# Swapping side chains on a nanobody against ribosomal protein uL18

A glutamate sits on a helix of the large ribosomal subunit protein uL18, its negative charge surrounded by leucines and lysines. That mix of oily and charged surface is the site for the nanobody followed here.

Target sequence: MIIKPSRNELRKKRHLRVRKKVFGTPERPRLNVYKSLKHIYAQIIDDTKGHTLVSASTLDPELRDVAKGANKQSAKLVGELIAKRALEKGIKDVVFDRGGYLYHGVVKELADAARQAGLNF

Starting nanobody: QVQLVESGGGLVQAGGSLRLSCTASGRTSGLRDVAWFRQAPGKERDRVSAIYFLSDLTWYHDSVKGRFTISRDNAKNTVYLQMNSLKPEDTAVYYCAAAKFPAGNSPEGYDYWGQGTQVTVSS

Backbone model:
């Protein structure tokens, strides 16, 4: 019996290819997106140190009462919150890492909301 | 920068209705979240309802769910709180608050505040 890779395993392989082209520095850290079945996560990462500088998710107290599910509406909220937290730390310029996802739907909505809230990428 | 003005408060009998308005002026284009808070004497300010402009989501505290409705009219830069089936427990000063980014239940997350409008619900 041949066992096919899961969709998440295929996403991880695509993400490795993206990571060859996307590297976060202190001056332009990496904005990364991950979504699970129920939640959306964003991180801004300094790859020179392997440090997460800021993060935001649908689990944050600011969002959890209204952000139900890993959908476009929740993505907009997470995008706004990650941008707020980045700007509070003086981070304006990022390099976007779509996380091995296609650039549409939830991922696109998060990116668009982050840009509208003041991140440059 | 942004000024918020509430109106529509007053005295009403239990079971009655009121509509509060919150009109924003100034540099309003960056606002993302508008909420109504209320504060009874000796109590903390508690969030009653919120509307999130980018996502179009609305939120209601359990104590008002089904009785209160938040809405907006972008042409008038106004957010409304329709309050139906009012109870004496709803008596409070109601405040409009706005934020540039999604904020939660904490008043500290809101950048701009109105002066408040008194709502009094008699038995």
């Amino acid at each position: 019996m041949i066992i096919k890779p899961s969709r998440n395993e295929l996403r991880k392989k695509r993400h490795l290819r993206v990571r060859k082209k996307v590297f976060g520095t202190p001056e332009r850290p990496r904005l990364n997106v991950y979504k699970s079945l129920k939640h959306i996560y964003a991180q801004i990462i300094d790859d020179t140190k392997g440090h997460t500088l800021v993060s935001a998710s649908t689990l944050d107290p600011e969002l959890r009462d209204v952000a139900k599910g890993a959908n476009k509406q929740s993505a907009k909220l997470v995008g706004e919150l990650i941008a707020k937290r980045a700007l509070e730390k003086g981070i304006k310029d990022v390099v976007f890492d779509r996380g091995g996802y296609l650039y549409h739907g939830v991922v696109k909505e998060l990116a668009d909301a982050a840009r509208q809230a003041g991140l440059n990428f | 920068q942004v000024q918020l003005v509430e109106s529509g408060g007053g005295l009403v009998q239990a079971g009655g209705s009121l509509r509060l308005s919150c009109t924003a002026s100034g540099r309003t284009s960056g606002l993302r979240d508008v909420a109504w808070f209320r504060q009874a004497p000796g109590k903390e300010r508690d969030r009653v309802s919120a509307i999130y402009f980018l996502s179009d989501l609305t939120w209601y505290h359990d104590s008002v769910k089904g009785r209160f409705t938040i809405s907006r009219d972008n042409a008038k830069n106004t957010v409304y709180l329709q309050m139906n089936s009012l109870k004496p427990e709803d008596t409070a000063v109601y405040y409009c608050a706005a934020a540039k980014f999604p904020a939660g239940n904490s008043p500290e997350g809101y950048d701009y505040w109105g002066q408040g409008t008194q709502v009094t619900v008699s038995s």

Every structure and outcome below comes from computation, with nothing measured in an assay. Residues are numbered sequentially along each chain, without an antibody numbering scheme.

The glutamate is the target's Glu80, and it starts out paired with Arg32 in the binder's first recognition loop, CDR1. The CDR2 loop covers target Val66, Gln73, Lys76 and Leu77, while CDR3 reaches from target Leu63 across to Lys84. Each candidate makes one swap in the current lead, the best design so far.

## Tyr52 to Trp

What does Tyr52 to Trp do to the binder's affinity?

Result: It lowers predicted affinity sharply.

Tyr52, in CDR2, rests against target Val66 and Leu77. With tryptophan there, the model finds no reliable binding arrangement. The larger double ring may not fit the space that tyrosine occupies.

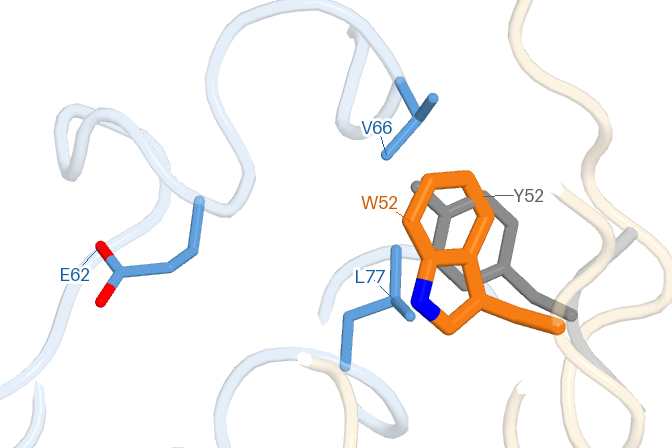
Tyr52 to Trp, with the old side chain in gray, the new one in orange and target Glu62, Val66 and Leu77 in blue. Here and below, any dashes link polar atoms that lie close in one sampled model; some don't hold up in repeat predictions, and the text doesn't count them.

## Leu54 to Arg

Tighter or looser binding after Leu54 to Arg?

Result: Much looser, by prediction.

This CDR2 leucine lies against target Lys76, Glu80 and Ala113. Arginine keeps the Glu80 contact and hydrogen bonds to target Gln116, but leaves Lys76 and Ala113. Binder Arg47, in the framework, also gains a salt bridge to target Asp65. The new polar links apparently cannot replace leucine's fit.

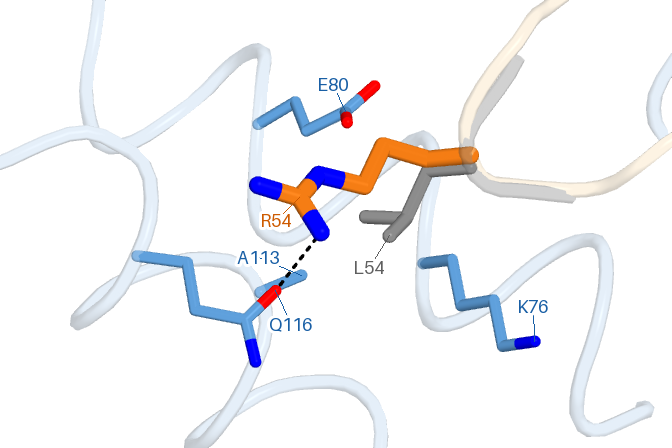
Leu54 to Arg beside target Lys76, Glu80, Ala113 and Gln116.

## Tyr52 to Arg

Say we change Tyr52 to Arg. Gain, loss or no real change?

Result: A large predicted loss.

The ring that covers target Val66 and Leu77 is gone, and the complex can no longer be modelled with confidence. A flexible, charged side chain is probably a poor partner for those hydrophobic residues.

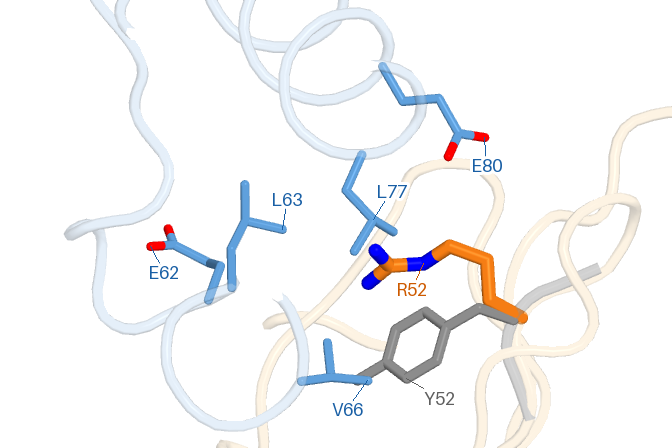
Tyr52 to Arg, overlaid on the earlier pose near target Glu62, Val66 and Leu77.

## Ala103 to Arg

Before Ala103 to Arg goes on the order sheet, does it hurt binding?

Result: Yes, predicted binding suffers badly.

Ala103, in CDR3, only grazes target Glu62. Arginine could in principle pair with that acid, yet no dependable pose emerges. The contacts don't show why, though limited room is one possibility.

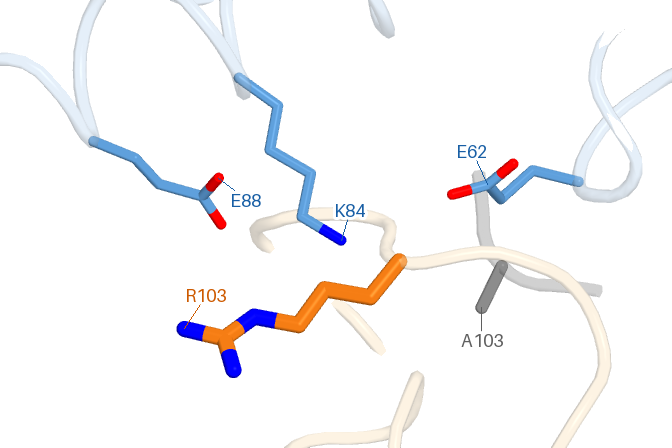
Ala103 to Arg, overlaid on the earlier pose near target Glu62, Lys84 and Glu88.

## Ser55 to Ala

Does binding drop with Ser55 to Ala?

Result: No, predicted binding climbs, and this candidate becomes the current lead.

Both residues hydrogen bond to target Gln73 through the backbone, so that link needs no hydroxyl. Alanine still touches Gln73 but trades target Lys76 for Leu77, and its CDR2 neighbor Asp56 gains a backbone hydrogen bond to Gln73. A small methyl group may let the loop settle more snugly beside the leucine.

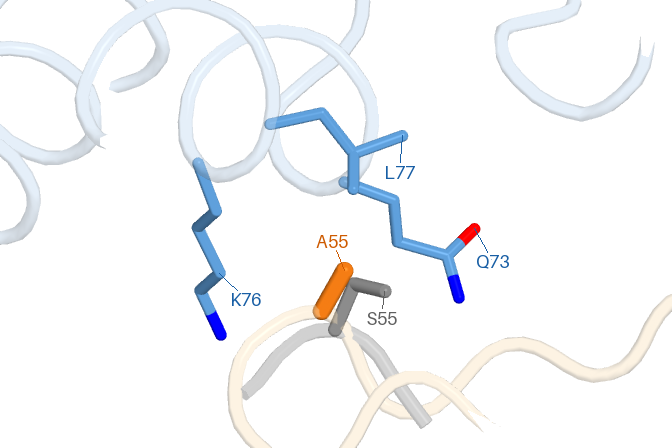
Ser55 to Ala beside target Gln73, Lys76 and Leu77.

## Phe101 to Arg

How does Phe101 to Arg affect affinity?

Result: Computed affinity falls steeply.

In the current lead, this CDR3 ring leans on target Lys84. The arginine candidate cannot be placed reliably. Replacing a neutral ring with a positive charge near lysine may be more than this particular lead can absorb.

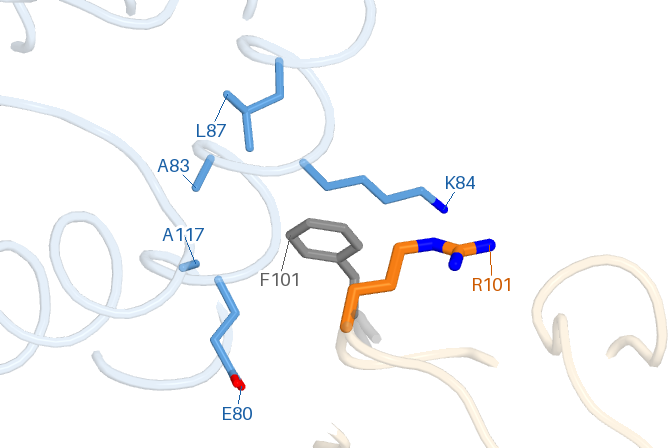
Phe101 to Arg, overlaid on the earlier pose near target Lys84, Leu87 and Ala117.

## Asn105 to Pro

Is binding tighter or looser with Asn105 to Pro?

Result: Tighter in the model, so Pro105 joins Ala55 in the current lead.

Asparagine hydrogen bonds to target Asp65, whereas proline merely brushes target Pro61 and Asp65. Direct contacts therefore don't explain the gain. Proline restricts the backbone and may hold CDR3 in a useful shape.

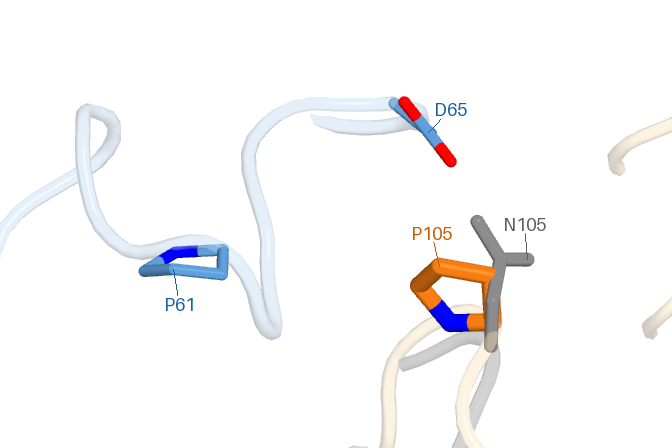
Asn105 to Pro beside target Pro61 and Asp65.

## Leu54 to Ile

Suppose we swap Leu54 to Ile. Does binding gain, lose or stay put?

Result: It loses heavily in the prediction.

Isoleucine still touches target Lys76 and Glu80 and adds a backbone hydrogen bond to Lys76, but it misses target Ala113. Arginine gives up that same contact, which suggests that leucine's shape and its reach toward Ala113 matter beyond simple oiliness.

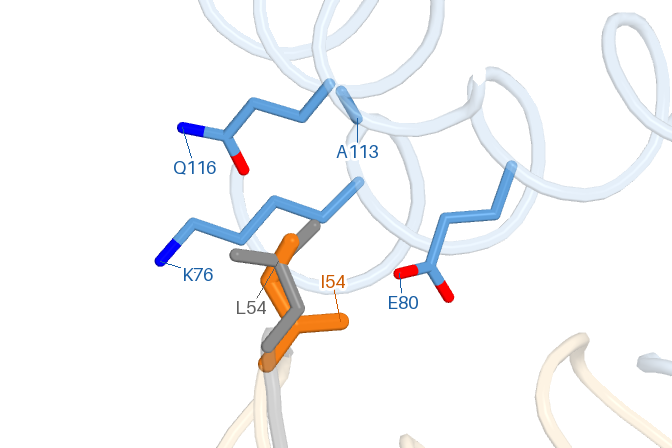
Leu54 to Ile among target Lys76, Glu80, Ala113 and Gln116.

## Arg32 to Ser

Would Arg32 to Ser hurt binding?

Result: No, it is predicted to help, and Ser32 is carried forward.

In the outgoing lead, arginine forms a salt bridge with target Glu80 and a hydrogen bond to the backbone of target Gln116. Serine replaces these with a hydrogen bond to Glu80, while binder Trp59 gains contact with target Val66. A short polar group may satisfy the glutamate while letting the nanobody seat better.

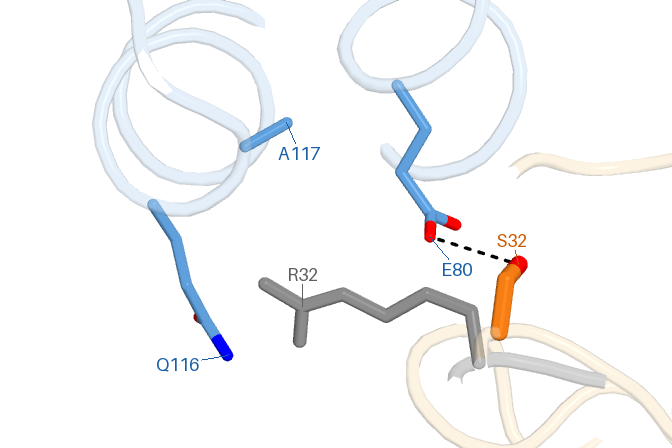
Arg32 to Ser beside target Glu80, Gln116 and Ala117.

## Ala55 to His

Judge the Ala55 to His candidate: does binding drop?

Result: Yes, modelled binding drops a long way.

Alanine tucks against target Gln73 and Leu77, and histidine leaves the model without a trustworthy pose. Its ring is probably too bulky where the loop runs so close to the helix.

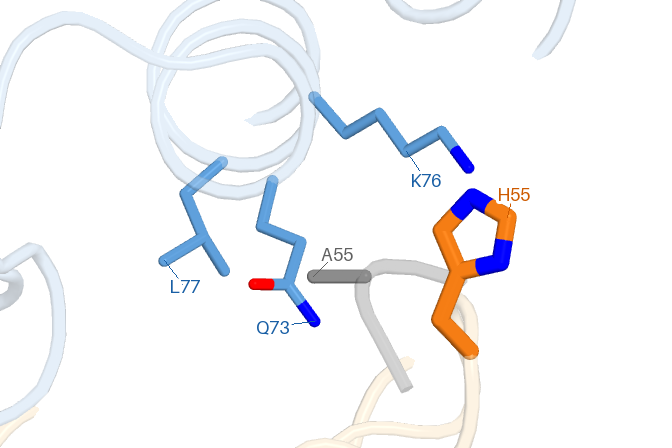
Ala55 to His, overlaid on the earlier pose near target Gln73, Lys76 and Leu77.

## Phe101 to Arg, alongside Ser32 and Pro105

What does Phe101 to Arg do to affinity in this newer lead?

Result: Nothing meaningful. Predicted affinity holds steady, and the current lead keeps Phe101.

Arginine retains contact with target Lys84, adds Leu81 and forms a salt bridge with Glu88, but sits near the like charge of target Arg85. Binder Gly30 and Lys100 gain backbone hydrogen bonds to Lys84, and binder Leu57 meets target Leu77. Meanwhile, binder Leu54 loses target Lys76, and binder Ala55 loses its hold on target Gln73.

The gains and losses seem to cancel. The same swap fared far worse before Ser32 and Pro105 arrived, so its effect depends on the rest of the binder.

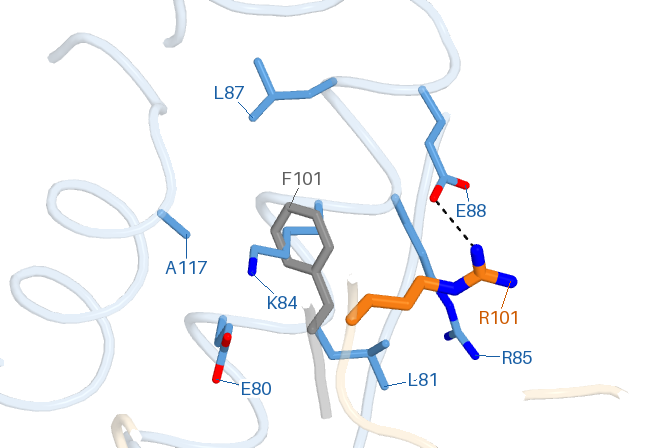
Phe101 to Arg among target Leu81, Lys84, Arg85 and Glu88.

## Ala55 to Asp

Tighter or looser after Ala55 to Asp?

Result: Far looser, according to the model.

No convincing complex emerges. Aspartate would bring extra bulk and a water-loving charge to the spot where alanine meets target Gln73 and Leu77, and either could be costly.

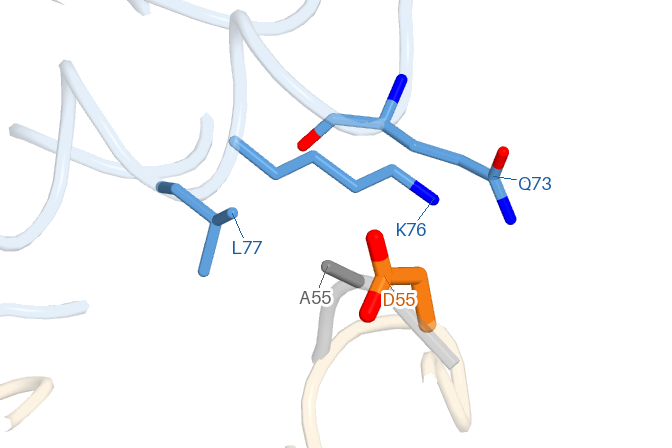
Ala55 to Asp, overlaid on the earlier pose near target Gln73, Lys76 and Leu77.

## Ala103 to Asn

Say we build in Ala103 to Asn. Gain, loss or neither?

Result: A predicted loss.

Alanine's faint touch on target Glu62 gives way to packing and a hydrogen bond with target Lys84. The added contacts don't account for the decline. Together with the arginine result, it suggests that this part of CDR3 prefers a small residue.

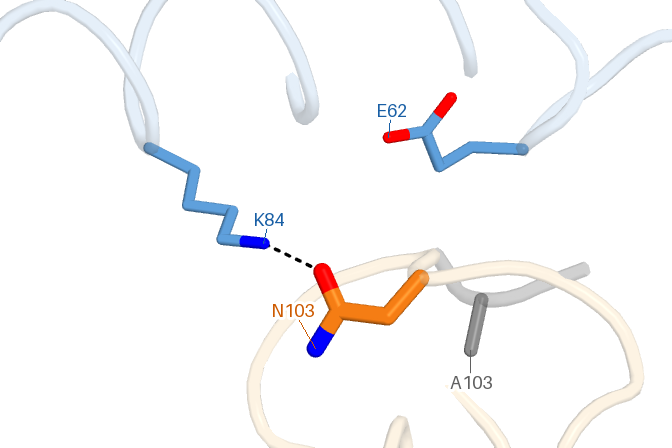
Ala103 to Asn beside target Glu62 and Lys84.

## Tyr52 to Lys

Before we order Tyr52 to Lys, does it harm binding?

Result: Yes, computed binding suffers greatly.

Lysine still reaches target Val66 and Leu77, but binder Asp56 loses its backbone hydrogen bond to target Gln73, and binder Pro102 comes off Leu77. Tyrosine's flat ring may support the surrounding loops in a way that a flexible chain cannot.

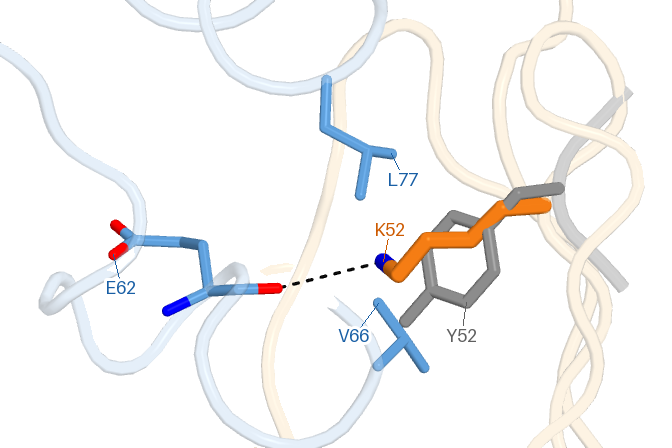
Tyr52 to Lys beside target Glu62, Val66 and Leu77.

## Ala55 to Val

Does binding fall with Ala55 to Val?

Result: Yes, it is predicted to fall sharply.

Valine keeps alanine's contacts and adds target Lys76, but its neighbors pay. Binder Tyr52 loses target Leu77, binder Leu54 loses target Ala113, and binder Asp56 loses its bond to target Gln73. The branched side chain appears to wedge CDR2 away from the surface.

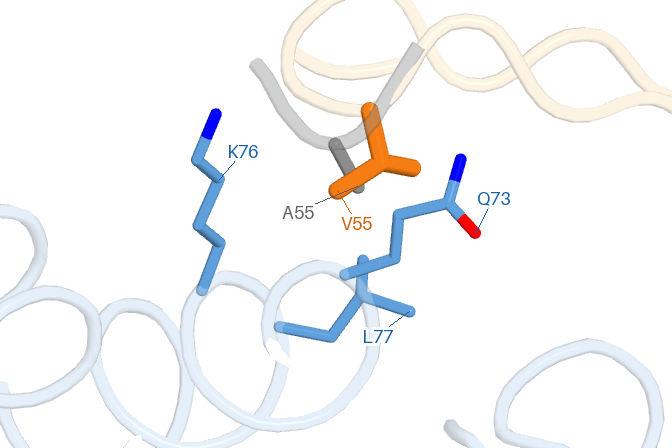
Ala55 to Val beside target Gln73, Lys76 and Leu77.

## Leu57 to Tyr

What happens to affinity with Leu57 to Tyr?

Result: Expected affinity is much lower.

In the current lead, this CDR2 leucine nestles against target Val66 and Gln73. With tyrosine, the binder's placement becomes uncertain, perhaps because the longer, rigid side chain crowds that space.

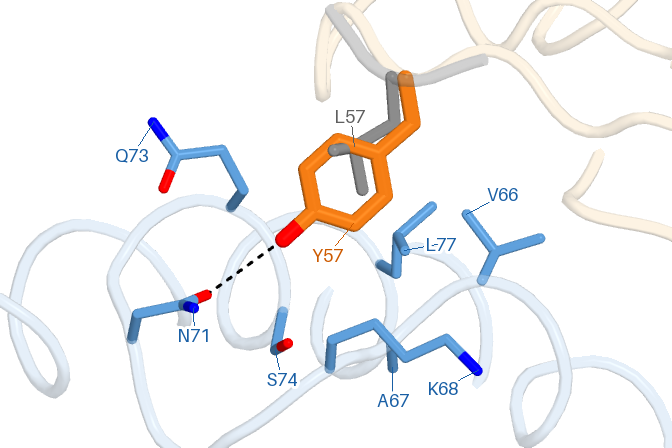
Leu57 to Tyr among target Val66, Asn71, Gln73 and Leu77.

## Gly104 to Ser

Does Gly104 to Ser tighten or loosen binding?

Result: It loosens predicted binding.

This CDR3 glycine skims target Pro61 and Glu62. Serine makes fuller contact with Glu62, but binder Pro102 loses target Leu77. The loop may need glycine's small size or backbone freedom to keep that proline in place.

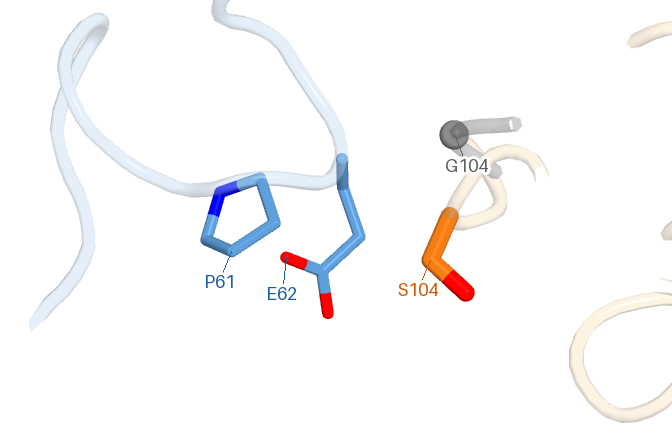
Gly104 to Ser beside target Pro61 and Glu62.

## The resulting design

The best design combines Ser55 to Ala, Asn105 to Pro and Arg32 to Ser. It is predicted to bind far better than the starting nanobody, and its interface is modelled with confidence.

Final sequence: QVQLVESGGGLVQAGGSLRLSCTASGRTSGLSDVAWFRQAPGKERDRVSAIYFLADLTWYHDSVKGRFTISRDNAKNTVYLQMNSLKPEDTAVYYCAAAKFPAGPSPEGYDYWGQGTQVTVSS

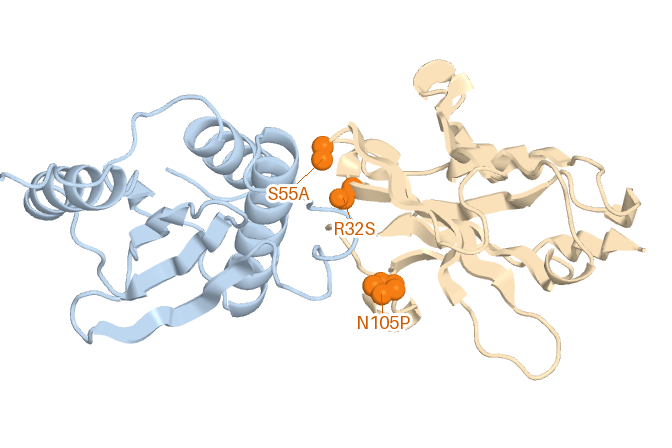
The final complex, with uL18 in pale blue, the nanobody in pale orange and its changed side chains, Ser32, Ala55 and Pro105, as orange spheres.

## What uL18 wants from a binder

The predictions favor a closely fitted cover over target Val66 and Leu77. Binder Tyr52 touches both, Leu57 and Trp59 help cover Val66, and Ala55 and Pro102 meet Leu77. Binder Leu54 extends the interface to target Ala113. At binder position 55, alanine is the best residue tried, apparently small enough to let both it and Asp56 make backbone hydrogen bonds to target Gln73.

Around that core, the predictions favor a short polar serine at binder position 32, facing target Glu80, and the final model pairs binder Arg47 with target Asp65. In CDR3 they favor small Ala103 and Gly104 followed by rigid Pro105. Binder Phe101 rests on target Lys84, with arginine tolerated there only in the later lead.

The models argue against charge or extra bulk at binder positions 52 and 55, isoleucine or arginine at 54, tyrosine at 57, and larger residues at 103 and 104. Several swaps add a contact and still weaken predicted binding, so check what each new contact costs the packing around target Leu77 and Ala113.